# Reading a Nanobody Interface, Edit by Edit

The target is a phosphopantetheine binding protein from Actinomycetes, or possibly one domain of it.

Target sequence: MWDEQFEELLRRYLPFLSPEDPIEGDTRLRDFGLDSLGMVELLAQLEAAYDVRFVDDALTLETFETPDVLWKTLQSFK

Starting nanobody, numbered sequentially rather than by an antibody scheme: QVQLVESGGALVQPGGSLRLSCAASGFTFSLGIMRWYRQAPGKEREWVAGILLSRNRPSYEDSVKGRFTISRDDARNTVYLQMNSLKPEDTAVYYCAKITIDEDLNFKTYWGQGTQVTVSS

Predicted starting complex, target first:
Amino acid sequence: MWDEQFEELLRRYLPFLSPEDPIEGDTRLRDFGLDSLGMVELLAQLEAAYDVRFVDDALTLETFETPDVLWKTLQSFK
Amino acid sequence: QVQLVESGGALVQPGGSLRLSCAASGFTFSLGIMRWYRQAPGKEREWVAGILLSRNRPSYEDSVKGRFTISRDDARNTVYLQMNSLKPEDTAVYYCAKITIDEDLNFKTYWGQGTQVTVSS
């Protein structure tokens, strides 16, 4: 399960998700408003928050499909 | 297509300063992340600094914090790296890179050719 910092960052880029709705591991992020600008911004903020750099293999739409995939990808850099 | 050209590398004495430039050009330009990397002889390329263009938010690797400053000139599509208090261990080829998402929703990373910085007495 991801930490509170990850969830806070992620919610900033999901404008169509109600504040009272939970984020699930299989929540399809693009369905809740994560667009191309949001993906780049989320990428950069995650890099800063977790002191990692996303590389070519991780720079795909699949990486940003769900919180589980994104979190797993982020953890693979540590 | 985005093209990146670095310039400003030189030989300087320890304690000196340099400003590197990374000029971006191309038919299509989208907001993204600009990064500086460096690679010393016999070592792996390492990230030095970056900037999220949409938020003007810089970030720095620990060993350069307080000595290096990233800035930008949007009119010229150029990012700068101001390097102060240079040390021999800063000797490397410095590369800029840009990460974008294209119209087809594919991530793209563009690299410059590099500029040599040598810090030696």

Every structure here is computed rather than measured, so each effect on binding is a prediction too.

## 1. Isoleucine 99 to tyrosine, phenylalanine 107 to methionine

In the binder's CDR3, Ile99 rests on target Leu59, and Phe107 lies against target Leu59, Thr60 and Phe64. With isoleucine 99 to tyrosine and phenylalanine 107 to methionine, is predicted binding increased, decreased or unchanged?

Greatly decreased, so the starting design remains the reference. The binder can no longer be placed reliably on the target. The edits probably spoil the fit to a hydrophobic patch, though we cannot apportion the blame.

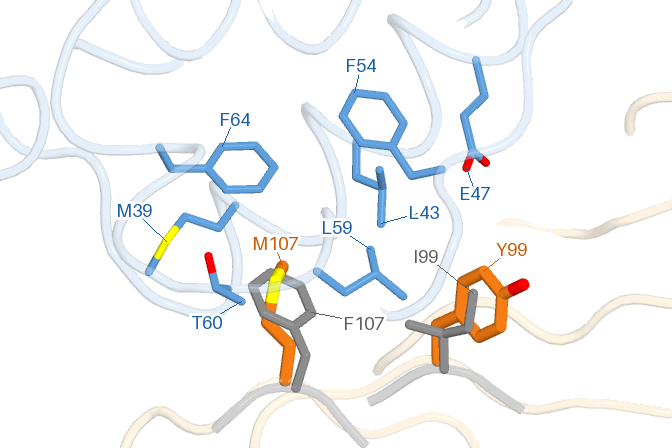
Isoleucine 99 to tyrosine and phenylalanine 107 to methionine, with old side chains gray, new ones orange, and target residues including Leu59, Thr60 and Phe64 blue. Throughout, dashed lines are the polar contacts of just the one model drawn; the description keeps to bonds found in a majority of the models.

## 2. Serine 54 to valine

Ser54 in CDR2 touches target Glu41 and hydrogen bonds to it. Should we expect any binding benefit from serine 54 to valine?

None; it is a predicted liability. Valine still touches Glu41 but has no hydroxyl to offer, which likely explains the loss. Elsewhere, binder Thr109 gains a hydrogen bond to target Asp56, while binder Arg35 leaves target Arg53.

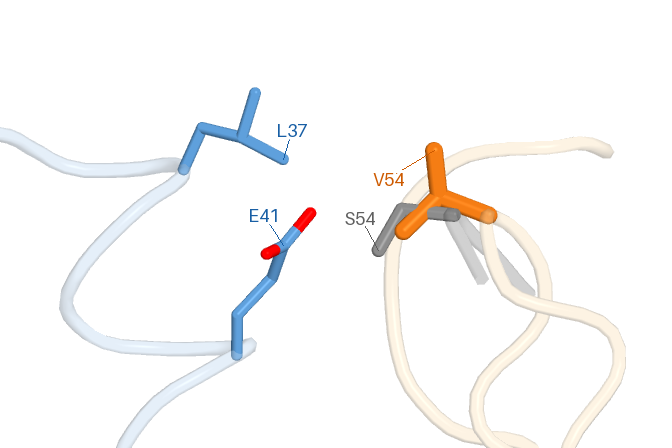
Serine 54 to valine, beside target Leu37 and Glu41.

## 3. Arginine 57 to glutamate

Arg57 in CDR2 hydrogen bonds to target Gln45. Does reversing its charge, arginine 57 to glutamate, weaken or strengthen modelled binding?

It strengthens it, and this candidate becomes the reference. Glu57 also bonds to Gln45, whose amide can both donate and accept. The contacts alone do not explain the gain.

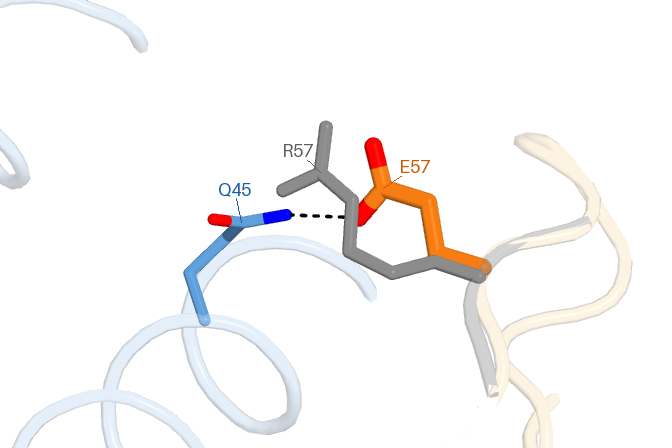
Arginine 57 to glutamate, beside target Gln45.

## 4. Leucine 52 to phenylalanine

Leu52 in CDR2 sits against Glu41 and Ala44 on a target helix. Is predicted binding diminished by leucine 52 to phenylalanine?

Yes, diminished, so leucine stays. The ring keeps those partners and adds target Val40, but binder Arg55 loses its packing against Glu41. The extra bulk may disturb its neighbors.

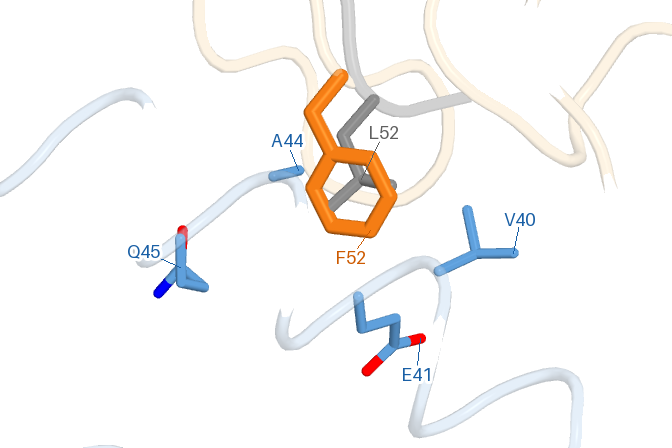
Leucine 52 to phenylalanine, with target Val40, Glu41, Ala44 and Gln45.

## 5. Leucine 52 to lysine

Binder Leu52 touches both the acidic Glu41 and the small Ala44 of the target. How would you classify predicted binding after leucine 52 to lysine: increased, decreased or unchanged?

Sharply decreased, with no dependable bound arrangement to inspect. This position plausibly needs a nonpolar surface, and a nearby acid may not repay the cost of stripping water from lysine.

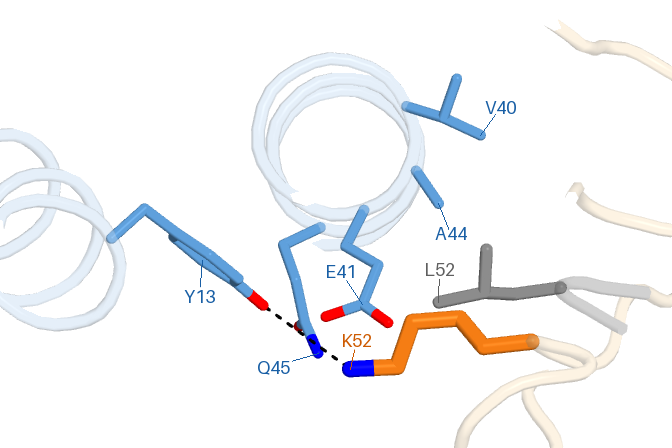
Leucine 52 to lysine, among target Tyr13, Val40, Glu41, Ala44 and Gln45.

## 6. Serine 54 to lysine

Binder Ser54 makes its hydrogen bond to the negatively charged target Glu41. Is there any predicted benefit from serine 54 to lysine?

No, it is a liability. Lys54 lies against target Leu37 and forms no salt bridge. Binder Arg35 also loses its bond to the backbone of target Phe54, and binder Ile99 leaves target Leu59. Lysine may be too long to take over serine's role.

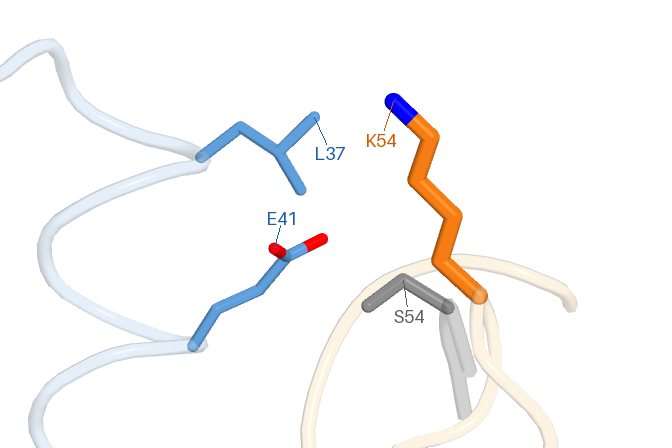
Serine 54 to lysine, near target Leu37 and Glu41.

## 7. Arginine 35 to aspartate, arginine 55 to asparagine

Arg35 in CDR1 forms a salt bridge with target Glu47, leans on target Arg53 and bonds to the backbone of target Phe54. Arg55 in CDR2 forms a salt bridge with target Glu41. Do arginine 35 to aspartate and arginine 55 to asparagine weaken or strengthen predicted binding?

They weaken it. Neither new residue holds a lasting contact with the target, and binder Ile99 slips off target Leu59. Losing charge pairing is the likely cause, though each edit's share is unknown.

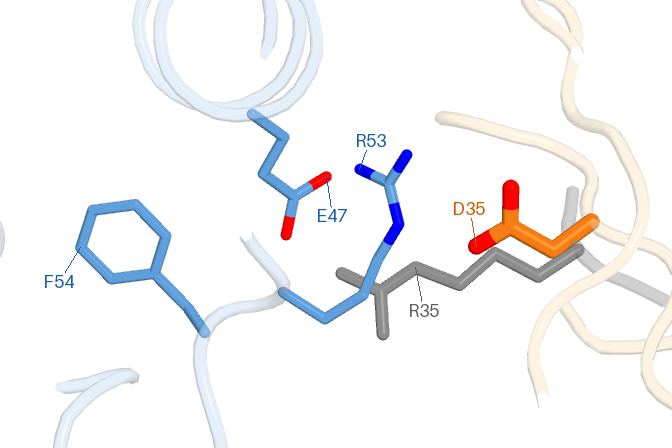
Arginine 35 to aspartate, with target Glu47, Arg53 and Phe54.

## 8. Leucine 105 to isoleucine

Leu105 in CDR3 meets Leu61 in a target loop. Is expected binding diminished by leucine 105 to isoleucine?

No, it is about the same, and the reference keeps leucine. Isoleucine meets Leu61 as well, suggesting that this hydrophobic contact tolerates a change in branching.

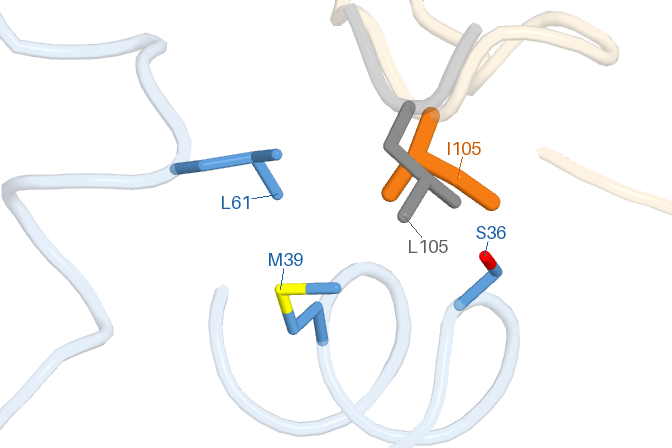
Leucine 105 to isoleucine, with target Ser36, Met39 and Leu61.

## 9. Serine 54 to isoleucine

Return to binder Ser54 and its hydrogen bond with target Glu41. Does serine 54 to isoleucine leave computed binding increased, decreased or unchanged?

Decreased. Isoleucine touches target Leu37 and Glu41, but the hydrogen bond is gone, as with valine and lysine. Added nonpolar contact apparently does not make up for it.

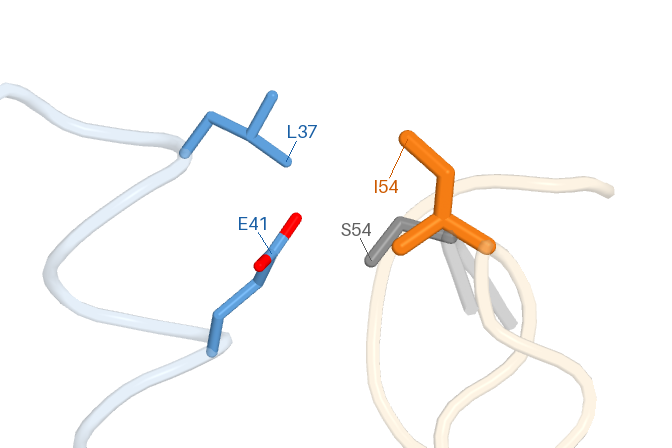
Serine 54 to isoleucine, beside target Leu37 and Glu41.

## 10. Leucine 31 to phenylalanine, threonine 109 to valine

Leu31 in CDR1 only grazes target Leu37, and Thr109 in CDR3 just brushes target Leu59. Any binding benefit from leucine 31 to phenylalanine with threonine 109 to valine?

Yes, a predicted benefit, and both edits enter the reference. Phe31 settles against target Ser36, Leu37 and Val40, while Val109 only skims target Asp56 and Leu59. The ring covering more of the helix is a plausible reason, but neither edit is tested alone.

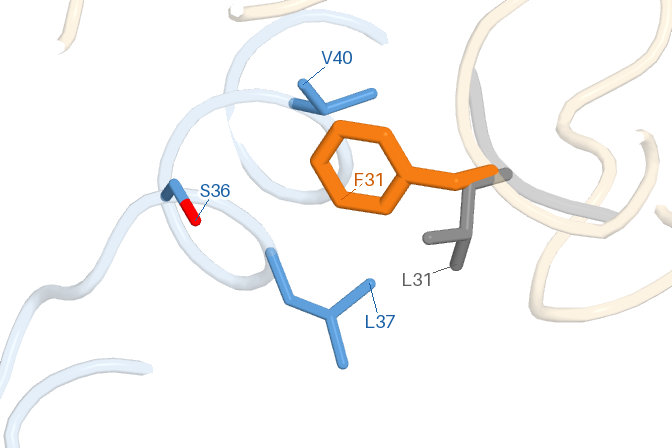
Leucine 31 to phenylalanine, with target Ser36, Leu37 and Val40.

## 11. Glycine 32 to methionine

Gly32 in CDR1 has only a glancing contact with target Val40. Does glycine 32 to methionine weaken or strengthen modelled binding?

It weakens it. Methionine still hardly reaches Val40, and neighboring binder Phe31 loses target Ser36 and Val40. A side chain here may shift the loop that presents the ring.

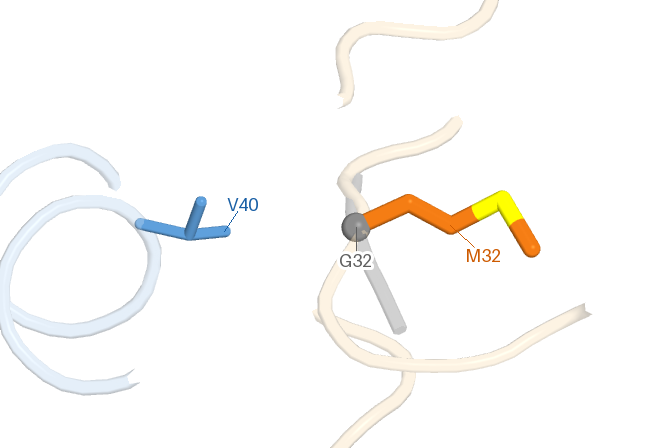
Glycine 32 to methionine, near target Val40.

## 12. Phenylalanine 107 to tryptophan

Phe107 in CDR3 lies against target Leu59, Thr60 and Phe64. Is predicted binding diminished by phenylalanine 107 to tryptophan?

No, it is enhanced, and Trp107 joins the reference. It keeps those partners, reaches target Met39, Val40 and Leu43, and hydrogen bonds to the Thr60 backbone. Binder Val109 also settles onto target Asp56. The larger ring seems to fill the hydrophobic space between helix and loop, while supplying an NH that phenylalanine lacks.

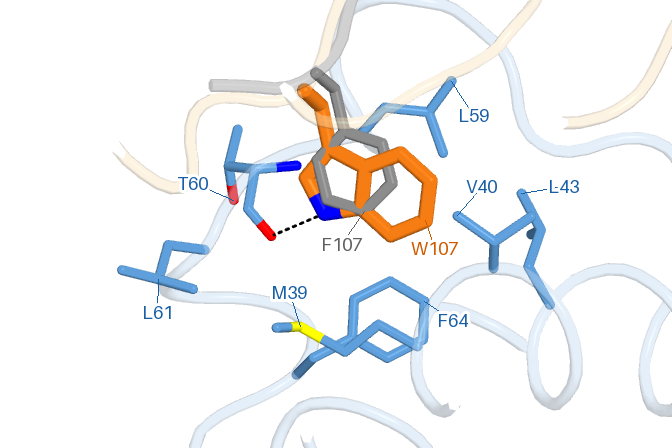
Phenylalanine 107 to tryptophan, among target Met39, Val40, Leu43, Leu59, Thr60 and Phe64.

## 13. Isoleucine 33 to tryptophan

Ile33 in CDR1 nestles against target Val40, Leu43 and Ala44. After isoleucine 33 to tryptophan, is predicted binding increased, decreased or unchanged?

Greatly decreased. Trp33 retains only Ala44. Binder Arg35 and Leu52 lose their packing against target Arg53 and Glu41 respectively, and binder Glu57 loses its bond to target Gln45. Isoleucine probably fills this space already, so a large ring pries the surfaces apart.

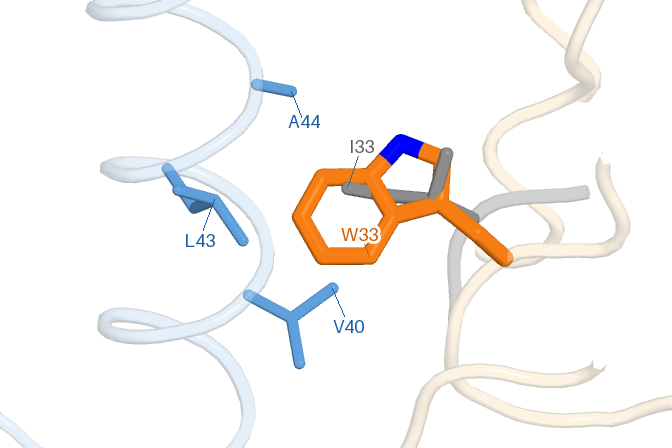
Isoleucine 33 to tryptophan, with target Val40, Leu43 and Ala44.

## 14. Glycine 32 to serine

Binder Gly32 lies at the edge of contact with target Val40. Would a small addition, glycine 32 to serine, bring any binding benefit?

None; the prediction is worse. Serine merely brushes Val40, and binder Phe31 again loses that residue. Since short and long side chains both disturb the ring, the loop may depend on glycine's size or backbone freedom.

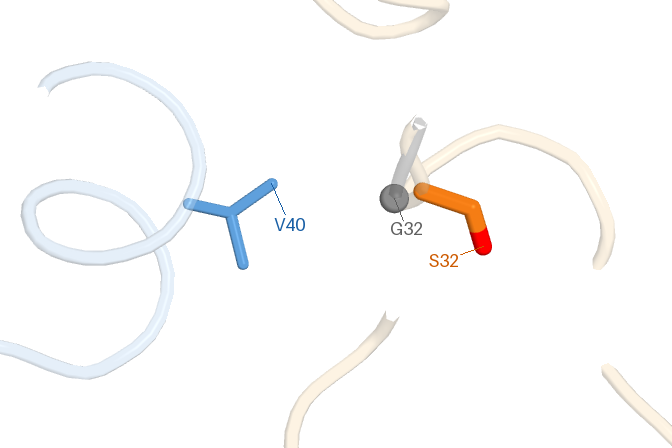
Glycine 32 to serine, near target Val40.

## 15. Leucine 52 to valine, arginine 55 to asparagine

In the current reference, binder Leu52 touches target Val40, Glu41 and Ala44, and binder Arg55 pairs its charge with Glu41. Do leucine 52 to valine and arginine 55 to asparagine weaken or strengthen expected binding?

They weaken it. Val52 scarcely meets Glu41 and Ala44, and Asn55 only grazes Glu41. Binder Ile99 leaves target Leu59, and binder Trp107 loses its bond to target Thr60. Both replacements seem too short, and asparagine lacks the charge, but their effects cannot be separated.

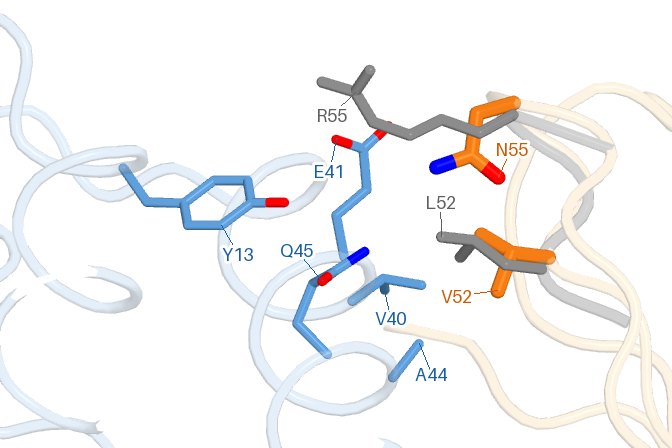
Leucine 52 to valine and arginine 55 to asparagine, with target Tyr13, Val40, Glu41, Ala44 and Gln45.

## 16. Arginine 35 to glycine, serine 54 to lysine

Binder Arg35 holds its salt bridge to target Glu47 and rests on target Arg53, while binder Ser54 bonds to target Glu41. Is predicted binding diminished by arginine 35 to glycine with serine 54 to lysine?

Yes, severely. Gly35 makes no persistent contact, and Lys54 again turns to target Leu37. Removing polar links from two loops at once likely accounts for the drop. The lysine alone costs less, though against an earlier reference.

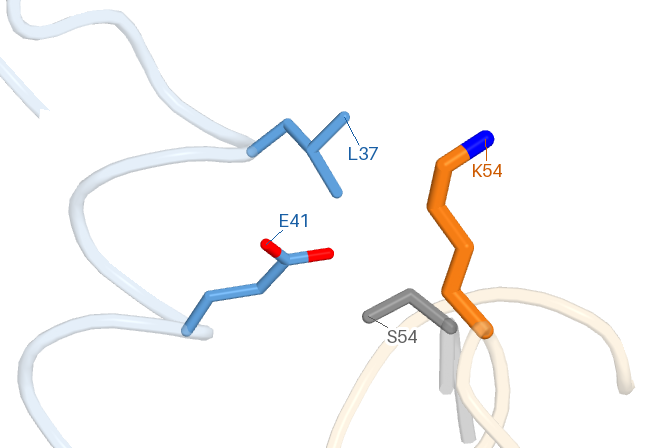
Serine 54 to lysine, with target Leu37 and Glu41.

## 17. Arginine 55 to lysine

Binder Arg55 lies against target Glu41 in a salt bridge. How would you classify modelled binding after arginine 55 to lysine: increased, decreased or unchanged?

Essentially unchanged, and the reference keeps arginine. Lysine preserves both the packing and the salt bridge, so a long, positively charged side chain appears sufficient.

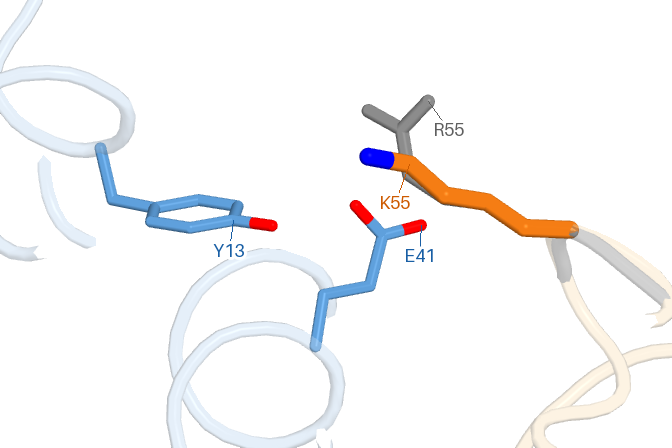
Arginine 55 to lysine, beside target Tyr13 and Glu41.

## 18. Leucine 52 to histidine, serine 54 to valine

Binder Leu52 covers target Val40, Glu41 and Ala44, with binder Ser54 bonded to Glu41. Is any binding benefit expected from leucine 52 to histidine with serine 54 to valine?

None; the pair is a large predicted liability. His52 keeps Val40 and Ala44, and Val54 meets target Leu37, but neither holds Glu41. Binder Glu57 and Trp107 lose their hydrogen bonds to the target, although binder Leu105 gains target Ser36. A looser grip on Glu41 may unsettle the wider interface.

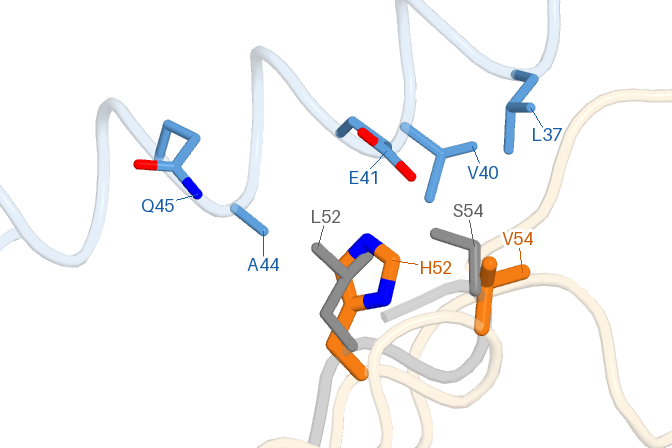
Leucine 52 to histidine and serine 54 to valine, among target Leu37, Val40, Glu41, Ala44 and Gln45.

## 19. Leucine 52 to phenylalanine

Binder Leu52, against target Val40, Glu41 and Ala44, now belongs to a reference carrying Phe31, Trp107 and Val109. In this setting, does leucine 52 to phenylalanine weaken or strengthen predicted binding?

It weakens it again. The ring has the same partners as leucine, and binder Leu105 picks up target Ser36. But binder Phe31 loses Ser36, and target Glu41 loses its hydrogen bond from binder Ser54 and its packing with binder Arg55. Crowding remains the likely reason.

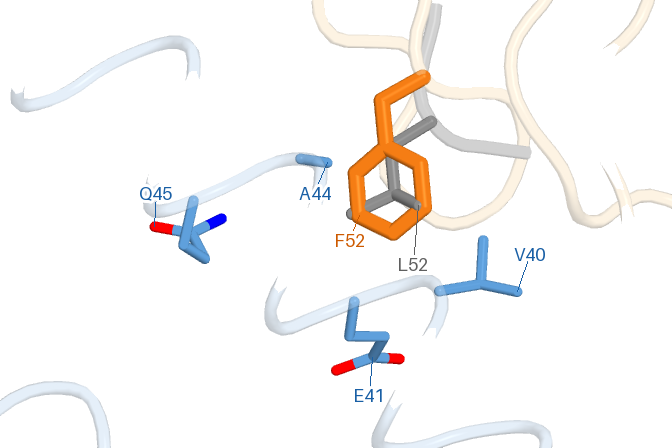
Leucine 52 to phenylalanine, beside target Val40, Glu41, Ala44 and Gln45.

## What does this target want from a binder?

The best design is candidate 12, which carries arginine 57 to glutamate, leucine 31 to phenylalanine, threonine 109 to valine and phenylalanine 107 to tryptophan. It is predicted to bind far better than the start, with a confidently modelled interface.

Its sequence: QVQLVESGGALVQPGGSLRLSCAASGFTFSFGIMRWYRQAPGKEREWVAGILLSRNEPSYEDSVKGRFTISRDDARNTVYLQMNSLKPEDTAVYYCAKITIDEDLNWKVYWGQGTQVTVSS

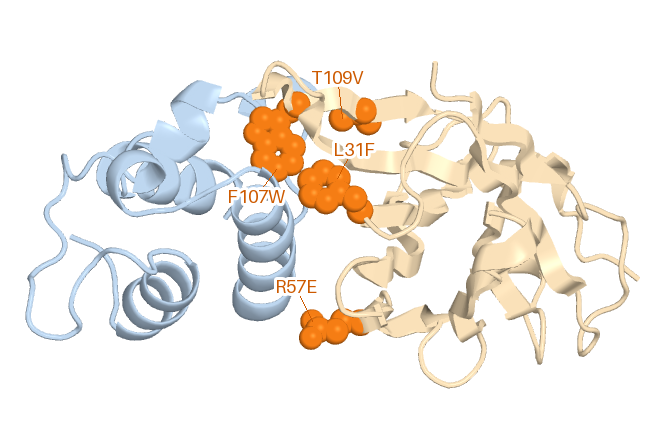
The whole final complex, with the target pale blue, the binder pale orange, and side chains that differ from the start as orange spheres.

The predictions favor a hydrophobic center with each side chain sized to its space. Tryptophan at binder position 107 spans the target's helix and loop, from Met39, Val40 and Leu43 to Leu59, and bonds to the Thr60 backbone. Phenylalanine at binder position 31, favored together with valine at 109, covers target Ser36, Leu37 and Val40. Binder positions 33 and 52 do best with isoleucine and leucine against target Val40 and Ala44. The binder's Ile99, Ile101 and Leu105 complete this surface, with isoleucine about as good at 105.

Around that center, they favor well-placed polar partners. Target Glu47 pairs with binder Arg35, which joins framework Trp47 against target Arg53. Target Glu41 takes a hydrogen bond from binder Ser54 and a salt bridge from arginine or lysine at position 55. Opposite target Gln45, glutamate is preferred to arginine at binder position 57.

They disfavor adding a side chain to binder Gly32, a bulky ring at 33, a ring or a charge at 52, trading away the hydroxyl at 54, and combinations that remove the salt bridges. A new contact is no guarantee of better predicted binding, especially when it costs a neighbor its own.